The binder covers a surface of a BolA family transcriptional regulator from Pseudomonadota where a helix, a loop and the edge of a β-strand lie together. It is a 75-residue minibinder that lays its second helix across the target's helix and loop, and pairs its third strand with the target's strand through backbone hydrogen bonds.

Target sequence: MIKVSLQDRIVQGLRDIYTPLFLEVVNDSEQHRGHKGMEGRKMAVGKLETHFTITLVCDAFRNLTRIQRHRHFYDILSKILEKKTYSEIHALSLRLVSPEEFERNL

Starting binder: QDYEEGEDLTKLVLRITFANGRKLRVEGEYYPEEEDYFPVILDDMFDELEELLEELRKENGDDDFDDFDMELFIN

Co-folded model of the target and the binder:
Amino acid sequence: MIKVSLQDRIVQGLRDIYTPLFLEVVNDSEQHRGHKGMEGRKMAVGKLETHFTITLVCDAFRNLTRIQRHRHFYDILSKILEKKTYSEIHALSLRLVSPEEFERNL
Amino acid sequence: QDYEEGEDLTKLVLRITFANGRKLRVEGEYYPEEEDYFPVILDDMFDELEELLEELRKENGDDDFDDFDMELFIN
Repeated sequence: MIKVSLQDRIVQGLRDIYTPLFLEVVNDSEQHRGHKGMEGRKMAVGKLETHFTITLVCDAFRNLTRIQRHRHFYDILSKILEKKTYSEIHALSLRLVSPEEFERNL
Repeated sequence: QDYEEGEDLTKLVLRITFANGRKLRVEGEYYPEEEDYFPVILDDMFDELEELLEELRKENGDDDFDDFDMELFIN
């Protein structure tokens, strides 16, 4: 059967809606493995998913200012999450770029 | 009096970090039981951020202010 983490829902929803050239979603909440959280045996996955770093490369961004890209992204994200998981996300770090900007490392 | 409601407000912070290291920051808040207001508050914050960004570009030109990362913090 399938278990769907918050990270997996974000990845799948963004792929479905943006059809991106490149998408990376990193769960930064696990940066201190080794000691905290040990190990991981924690089955309550959602509680460890509070910080995400997302890079999204999409053709449609060519026609949007940086601010417009972020406004659009948050609107889409709220639909993907159905609002009920915003209380679990504490930080989002976003890089929303066009393919040309991505190739120039911008 | 509406002072000191003593409430648990959810606080939002949008922060831009430009390639040159400069930052812009805007804050907003809403009551957690009014979660439907999140998009409205965020829209207002983006409006303010656009004004600040426009001012910054006018003062400095817009060569280093086109590429930036953005963070949202929700507390």

All structures and binding changes here are computational predictions, not laboratory observations. Each round makes its mutations in the running best, which at first is the starting binder.

## Round 1: L72I and I74Y

Carrying L72I and I74Y, the modelled complex appears less stable than the running best. Both strand positions keep their backbone hydrogen bonds, and the new tyrosine reaches the target's Tyr86, Ile89 and His90. Elsewhere, binder Asp43 loses a hydrogen bond to target Arg71. Touching more of the target is no guarantee of improvement, and the starting design stays.

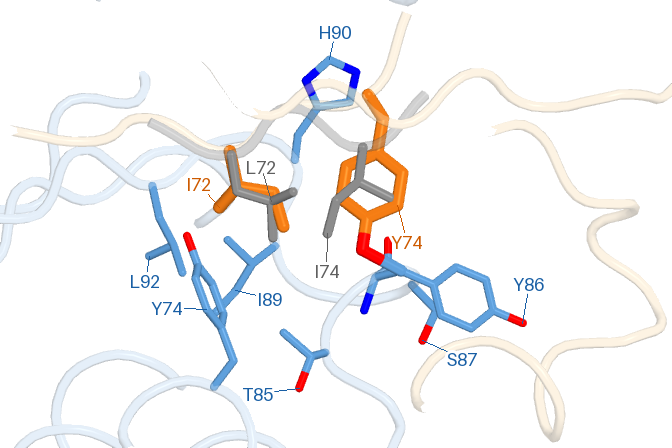
I74Y and L72I near target Tyr74, Tyr86, His90 and Leu92, with old side chains gray, new ones orange and target residues blue. Each close-up shows one of several predicted models, with close polar atoms joined by dashes; the discussion ignores those that don't recur across predictions.

## Round 2: E35N and F68L

The binder is changed by E35N and F68L, with no net effect on predicted binding. Leucine covers target Arg66 and Ile67 as phenylalanine does, while position 35 moves from grazing target Lys83 to resting against Lys84. Binder Met70 loses its backbone bond to target Leu94. Neither mutation is kept.

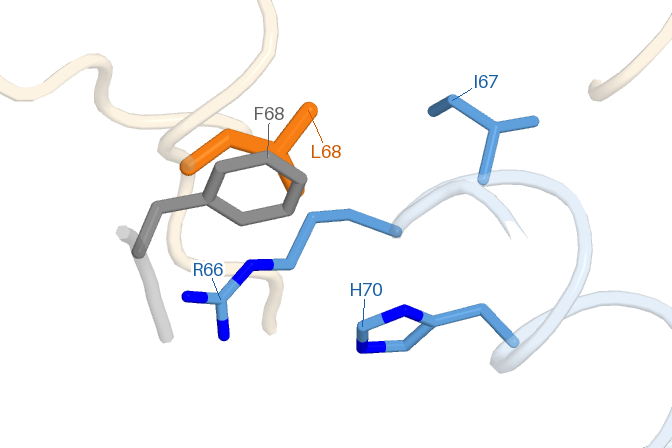
F68L beside target Arg66, Ile67 and His70.

## Round 3: F46L, M70I and E71T

Compared with the running best, F46L, M70I and E71T produce tighter predicted binding. Binder Leu46 keeps the phenylalanine's contacts with target His70, Arg71 and Tyr74 and adds Ile67. On the binder's strand, Ile70 still lies against target His70, and Thr71 preserves the hydrogen bond to target Ser93.

Isoleucine and threonine branch close to the backbone, which favors a strand and may steady the pairing. The credit cannot be divided, and all three mutations are carried forward.

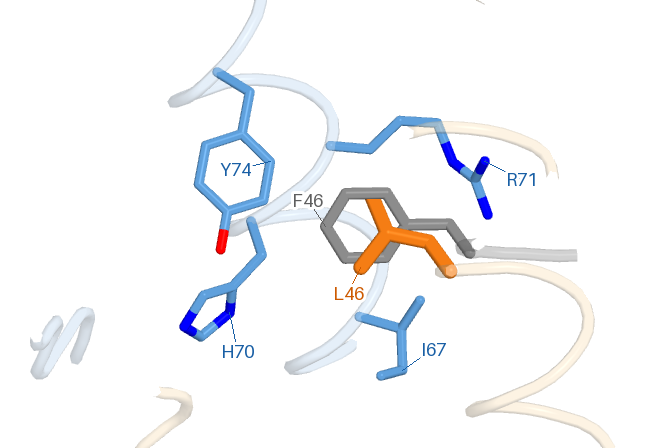
F46L among target Ile67, His70, Arg71 and Tyr74.

## Round 4: D43E, L46N and T71Q

With D43E, L46N and T71Q, the complex is predicted to be far less stable than the running best. Binder Asn46 retains only Arg71 from leucine's broad footprint on the target helix. Binder Glu43 loses aspartate's salt bridge and hydrogen bond to that arginine, despite having the same charge. The new glutamine still bonds to target Ser93, so the damage probably lies between the helices. The set is discarded.

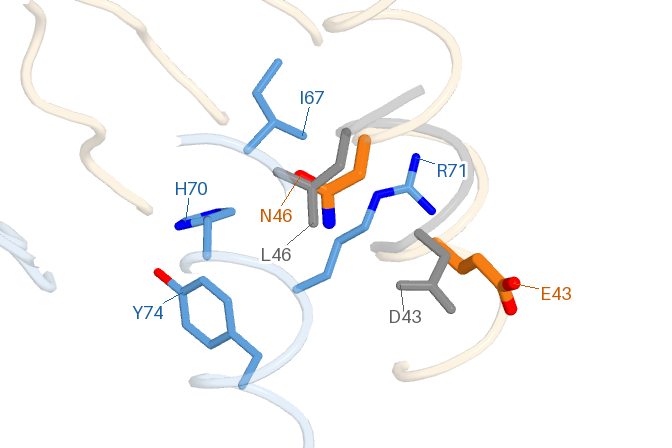
L46N and D43E opposite target Ile67, His70, Arg71 and Tyr74.

## Round 5: E50D and D69I

The binder takes on E50D and D69I, and predicted binding improves. The shorter binder Asp50 stays against target Ile67 but gives up glutamate's salt bridge to Arg71. Position 69 loses its salt bridge to target Arg95 and now only skims that residue and Leu94. These losses do not explain the gain, though isoleucine's preference for strands might contribute. Both mutations join the running best.

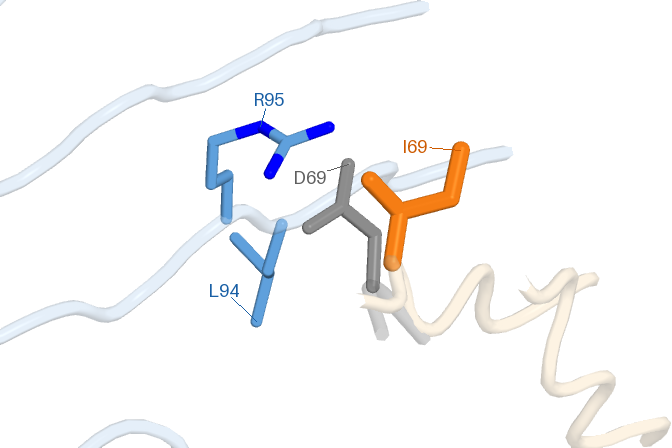
D69I next to target Leu94 and Arg95.

## Round 6: F38V and I70T

F38V and I70T give looser predicted binding than the running best. The smaller binder Val38 holds on to target Tyr86 but no longer reaches Thr85, and nearby binder Asp36 loses its salt bridge to target Lys84. Binder Thr70 adds a hydrogen bond to target His70, which may not repay the nonpolar surface removed at both positions. The pair is dropped.

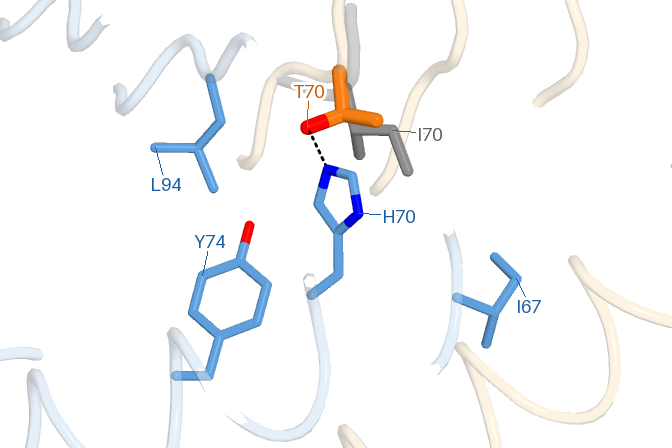
I70T with target Ile67, His70, Tyr74 and Leu94.

## Round 7: E35Y and I74Y

Carrying E35Y and I74Y, the modelled complex looks less stable than the running best. Binder position 35 trades target Lys84 and Thr85 for Lys83, and the tyrosine at binder position 74 lacks isoleucine's contact with target Tyr86. The bulky rings may fit this loop poorly, and neither is kept. I74Y has now featured in two setbacks, though never alone.

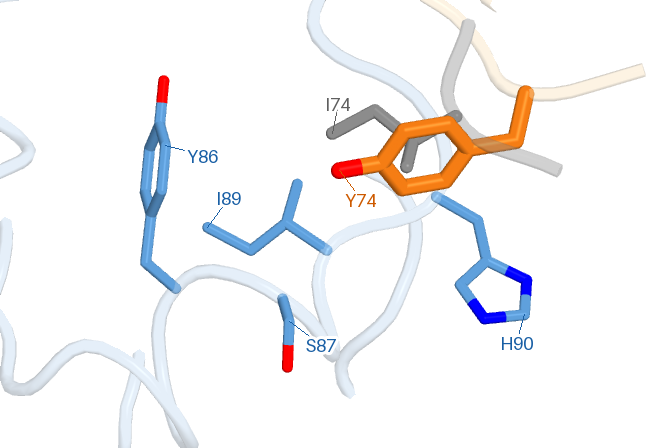
I74Y beside target Tyr86, Ser87, Ile89 and His90.

## Round 8: D50P and L53P

The binder is changed by D50P and L53P, and a severe impairment of predicted binding follows. Both positions lose their hold on target Ile67. Proline lacks the backbone hydrogen that helical bonding needs, so placing two about a turn apart probably distorts the binder's helix. The running best stands.

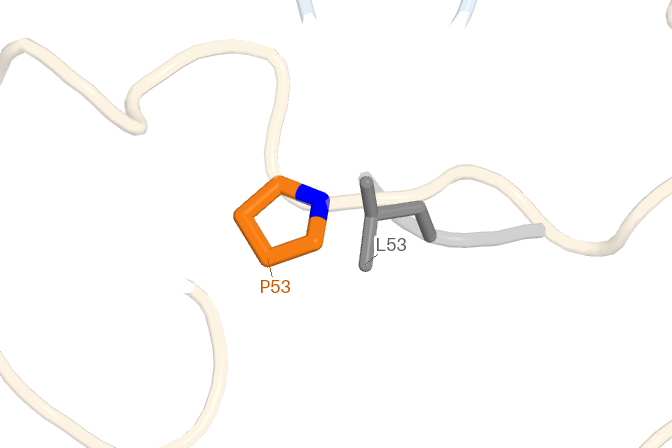
L53P, with the old binder laid onto the new pose and no target residue near enough to draw.

## Round 9: L49A and F68M

Against the running best, L49A and F68M yield tighter computed binding. In the binder's helix, Ala49 only brushes target Ile67, where leucine makes firm contact. In its strand, Met68 takes over phenylalanine's contact with target Arg66. Slimmer side chains might ease crowding, but the contacts offer no clear explanation. Both mutations are carried forward.

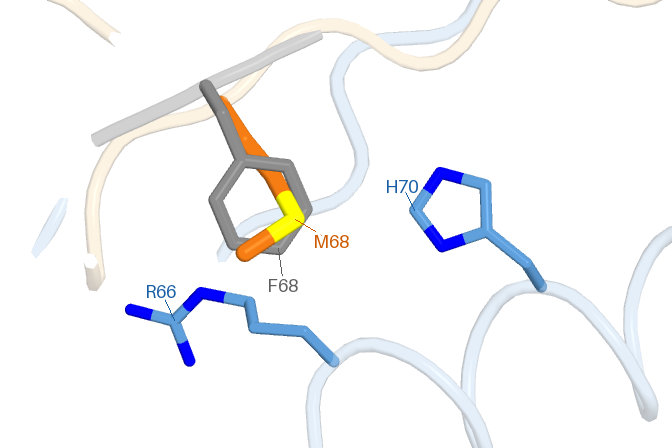
F68M near target Arg66 and His70.

## Round 10: P39M and L53I

With P39M and L53I, the predicted complex appears about as stable as the running best. Binder Met39 reaches target Tyr74, whereas proline only grazes Lys84, and binder Ile53 firms up a marginal contact with target Ile67. The added contact along the helix brings no clear benefit, so neither mutation stays.

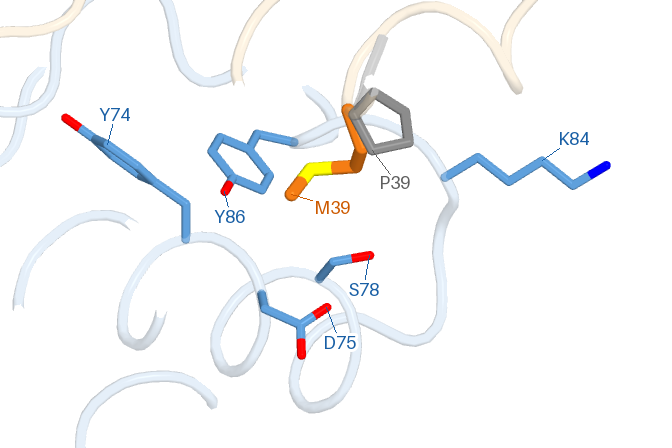
P39M among target Tyr74, Asp75, Ser78, Lys84 and Tyr86.

## Round 11: D36E, P39M and F65W

The binder receives D36E, P39M and F65W, and predicted binding is essentially unchanged. Binder Met39 meets target Tyr74 and Asp75, and loop position 65, previously without a lasting contact, gains a backbone hydrogen bond to target Arg66. Binder Glu36, however, loses aspartate's salt bridge to target Lys84. Gains and losses may cancel, and the set is left behind.

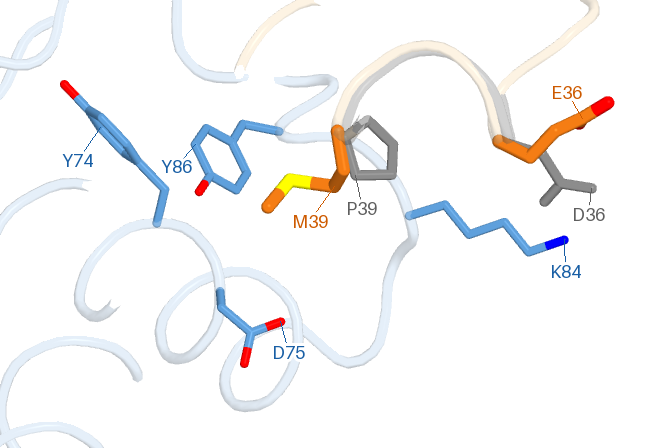
P39M and D36E near target Tyr74, Asp75, Lys84 and Tyr86.

## Round 12: Y30G and I70K

Y30G and I70K produce far looser predicted binding than the running best. Binder Lys70 loses isoleucine's contact with target His70 and its backbone pairing with Leu94, perhaps because a charge is costly to bury here. Binder Tyr30 has only a glancing contact with the target, but replacing it with flexible glycine could weaken the binder's second strand. Both are rejected.

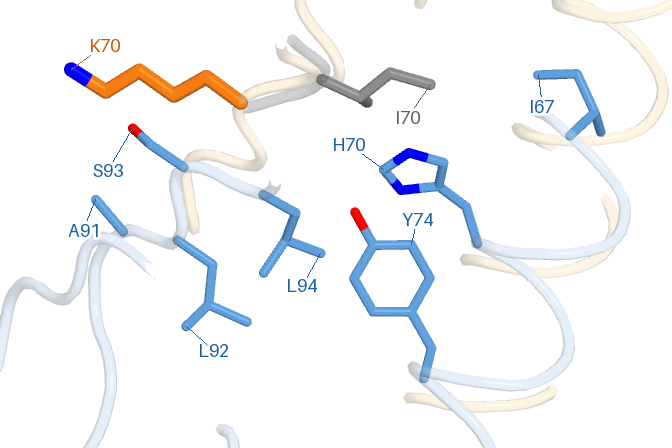
I70K with target His70 and the strand from Ala91 to Leu94.

## Round 13: D36Y and L72D

Carrying D36Y and L72D, the modelled complex appears much less stable than the running best. Binder Leu72 nestles against target Tyr74 and Tyr86 and pairs with the backbone of Leu92. Aspartate exchanges all of this for a hydrogen bond to target Ser93, and the binder shifts position. A carboxylate probably suits that aromatic patch poorly. Binder Tyr36 also forfeits the salt bridge to target Lys84, and neither mutation is kept.

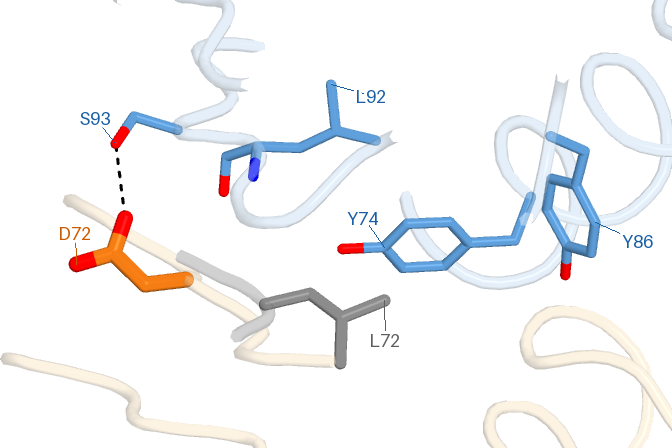
L72D beside target Tyr74, Tyr86, Leu92 and Ser93.

## Round 14: D36S and L46F

The binder is altered by D36S and L46F, and predicted binding suffers. The restored phenylalanine keeps leucine's partners and adds target His70, while binder Ser36 lets go of target Lys84. The missing salt bridge, the bulkier ring or both could be responsible. Asp36 and Leu46 remain in the binder.

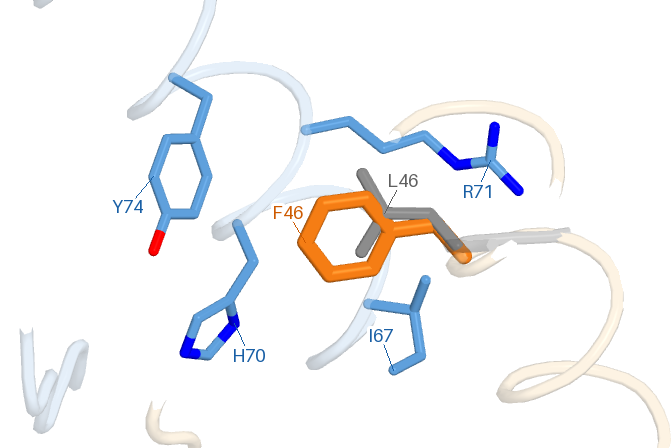
L46F against target Ile67, His70, Arg71 and Tyr74.

## Round 15: D50A and I70F

D50A and I70F give predicted binding roughly equivalent to the running best. Binder Ala50 still touches target Ile67. Binder Phe70 keeps the contact with target His70 and the backbone bond to Leu94, and extends to Arg66 and Ile67. The site seems to tolerate a larger nonpolar side chain, but the pair is not adopted.

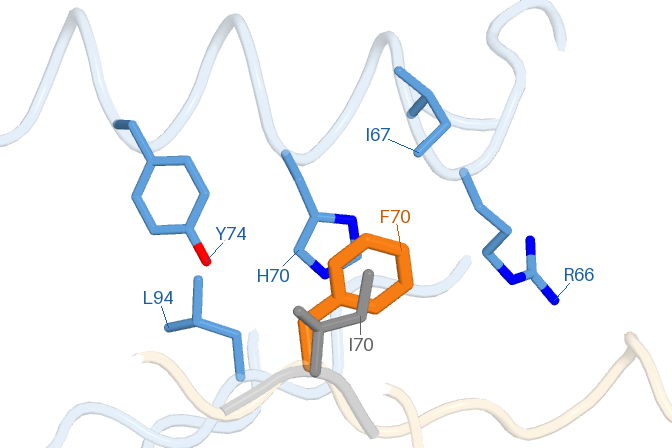
I70F among target Arg66, Ile67, His70 and Leu94.

## Round 16: D50T and I70E

With D50T and I70E, the complex is computed to be far less stable than the running best. Binder Thr50 draws back from target Ile67, and binder Asp36 switches its salt bridge from target Lys84 to Lys83. Binder Glu70 keeps the strand pairing and even hydrogen-bonds to target His70. As with lysine, the cost of burying a charge is a plausible cause, and the mutations are dropped.

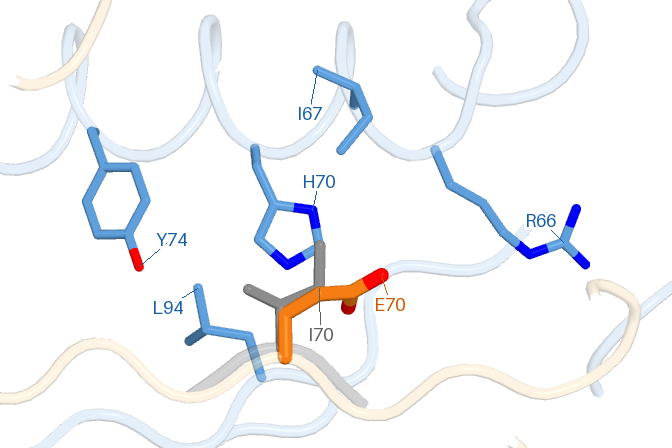
I70E among target Arg66, Ile67, His70 and Leu94.

## The resulting design

The best design overall comes from round 9. It carries F46L, L49A, E50D, F68M, D69I, M70I and E71T, and is predicted to bind far better than the start, with a confidently modelled interface.

Final binder: QDYEEGEDLTKLVLRITFANGRKLRVEGEYYPEEEDYFPVILDDMLDEADELLEELRKENGDDDFDDMIITLFIN

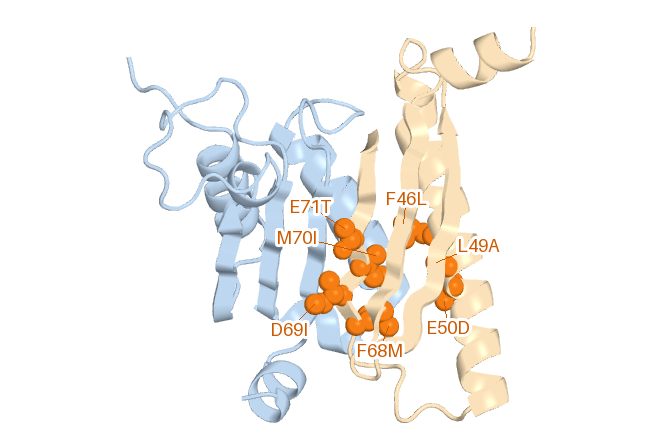
The whole final complex, with the target pale blue, the binder pale orange and side chains that differ from the start as orange spheres.

## What this target wants

The predictions favor a binder strand whose positions 70, 72 and 74 pair with the backbone of target Leu94, Leu92 and His90. Their side chains are best kept nonpolar: isoleucine at 70 against target His70, leucine at 72 against target Tyr74 and Tyr86, and isoleucine at 74 against that same Tyr86. Binder Thr71 supplies a hydrogen bond to target Ser93, and binder Met68 rests on target Arg66.

Along the binder's helix, the favored pattern is nonpolar contact flanked by acids. Binder Phe38 covers the target's loop, while binder Leu42 and Leu46 cover its helix. Binder Asp43 and Asp47 form salt bridges with target Arg71, and binder Asp36 with target Lys84.

Because mutations always come in groups, individual lessons are inferences. Still, the predictions argue against charges at binder positions 70 and 72, a polar residue at 46, prolines at 50 and 53, and tyrosine at 74. They favor well-fitting, medium-sized nonpolar side chains on an intact helix and strand over simply adding contacts.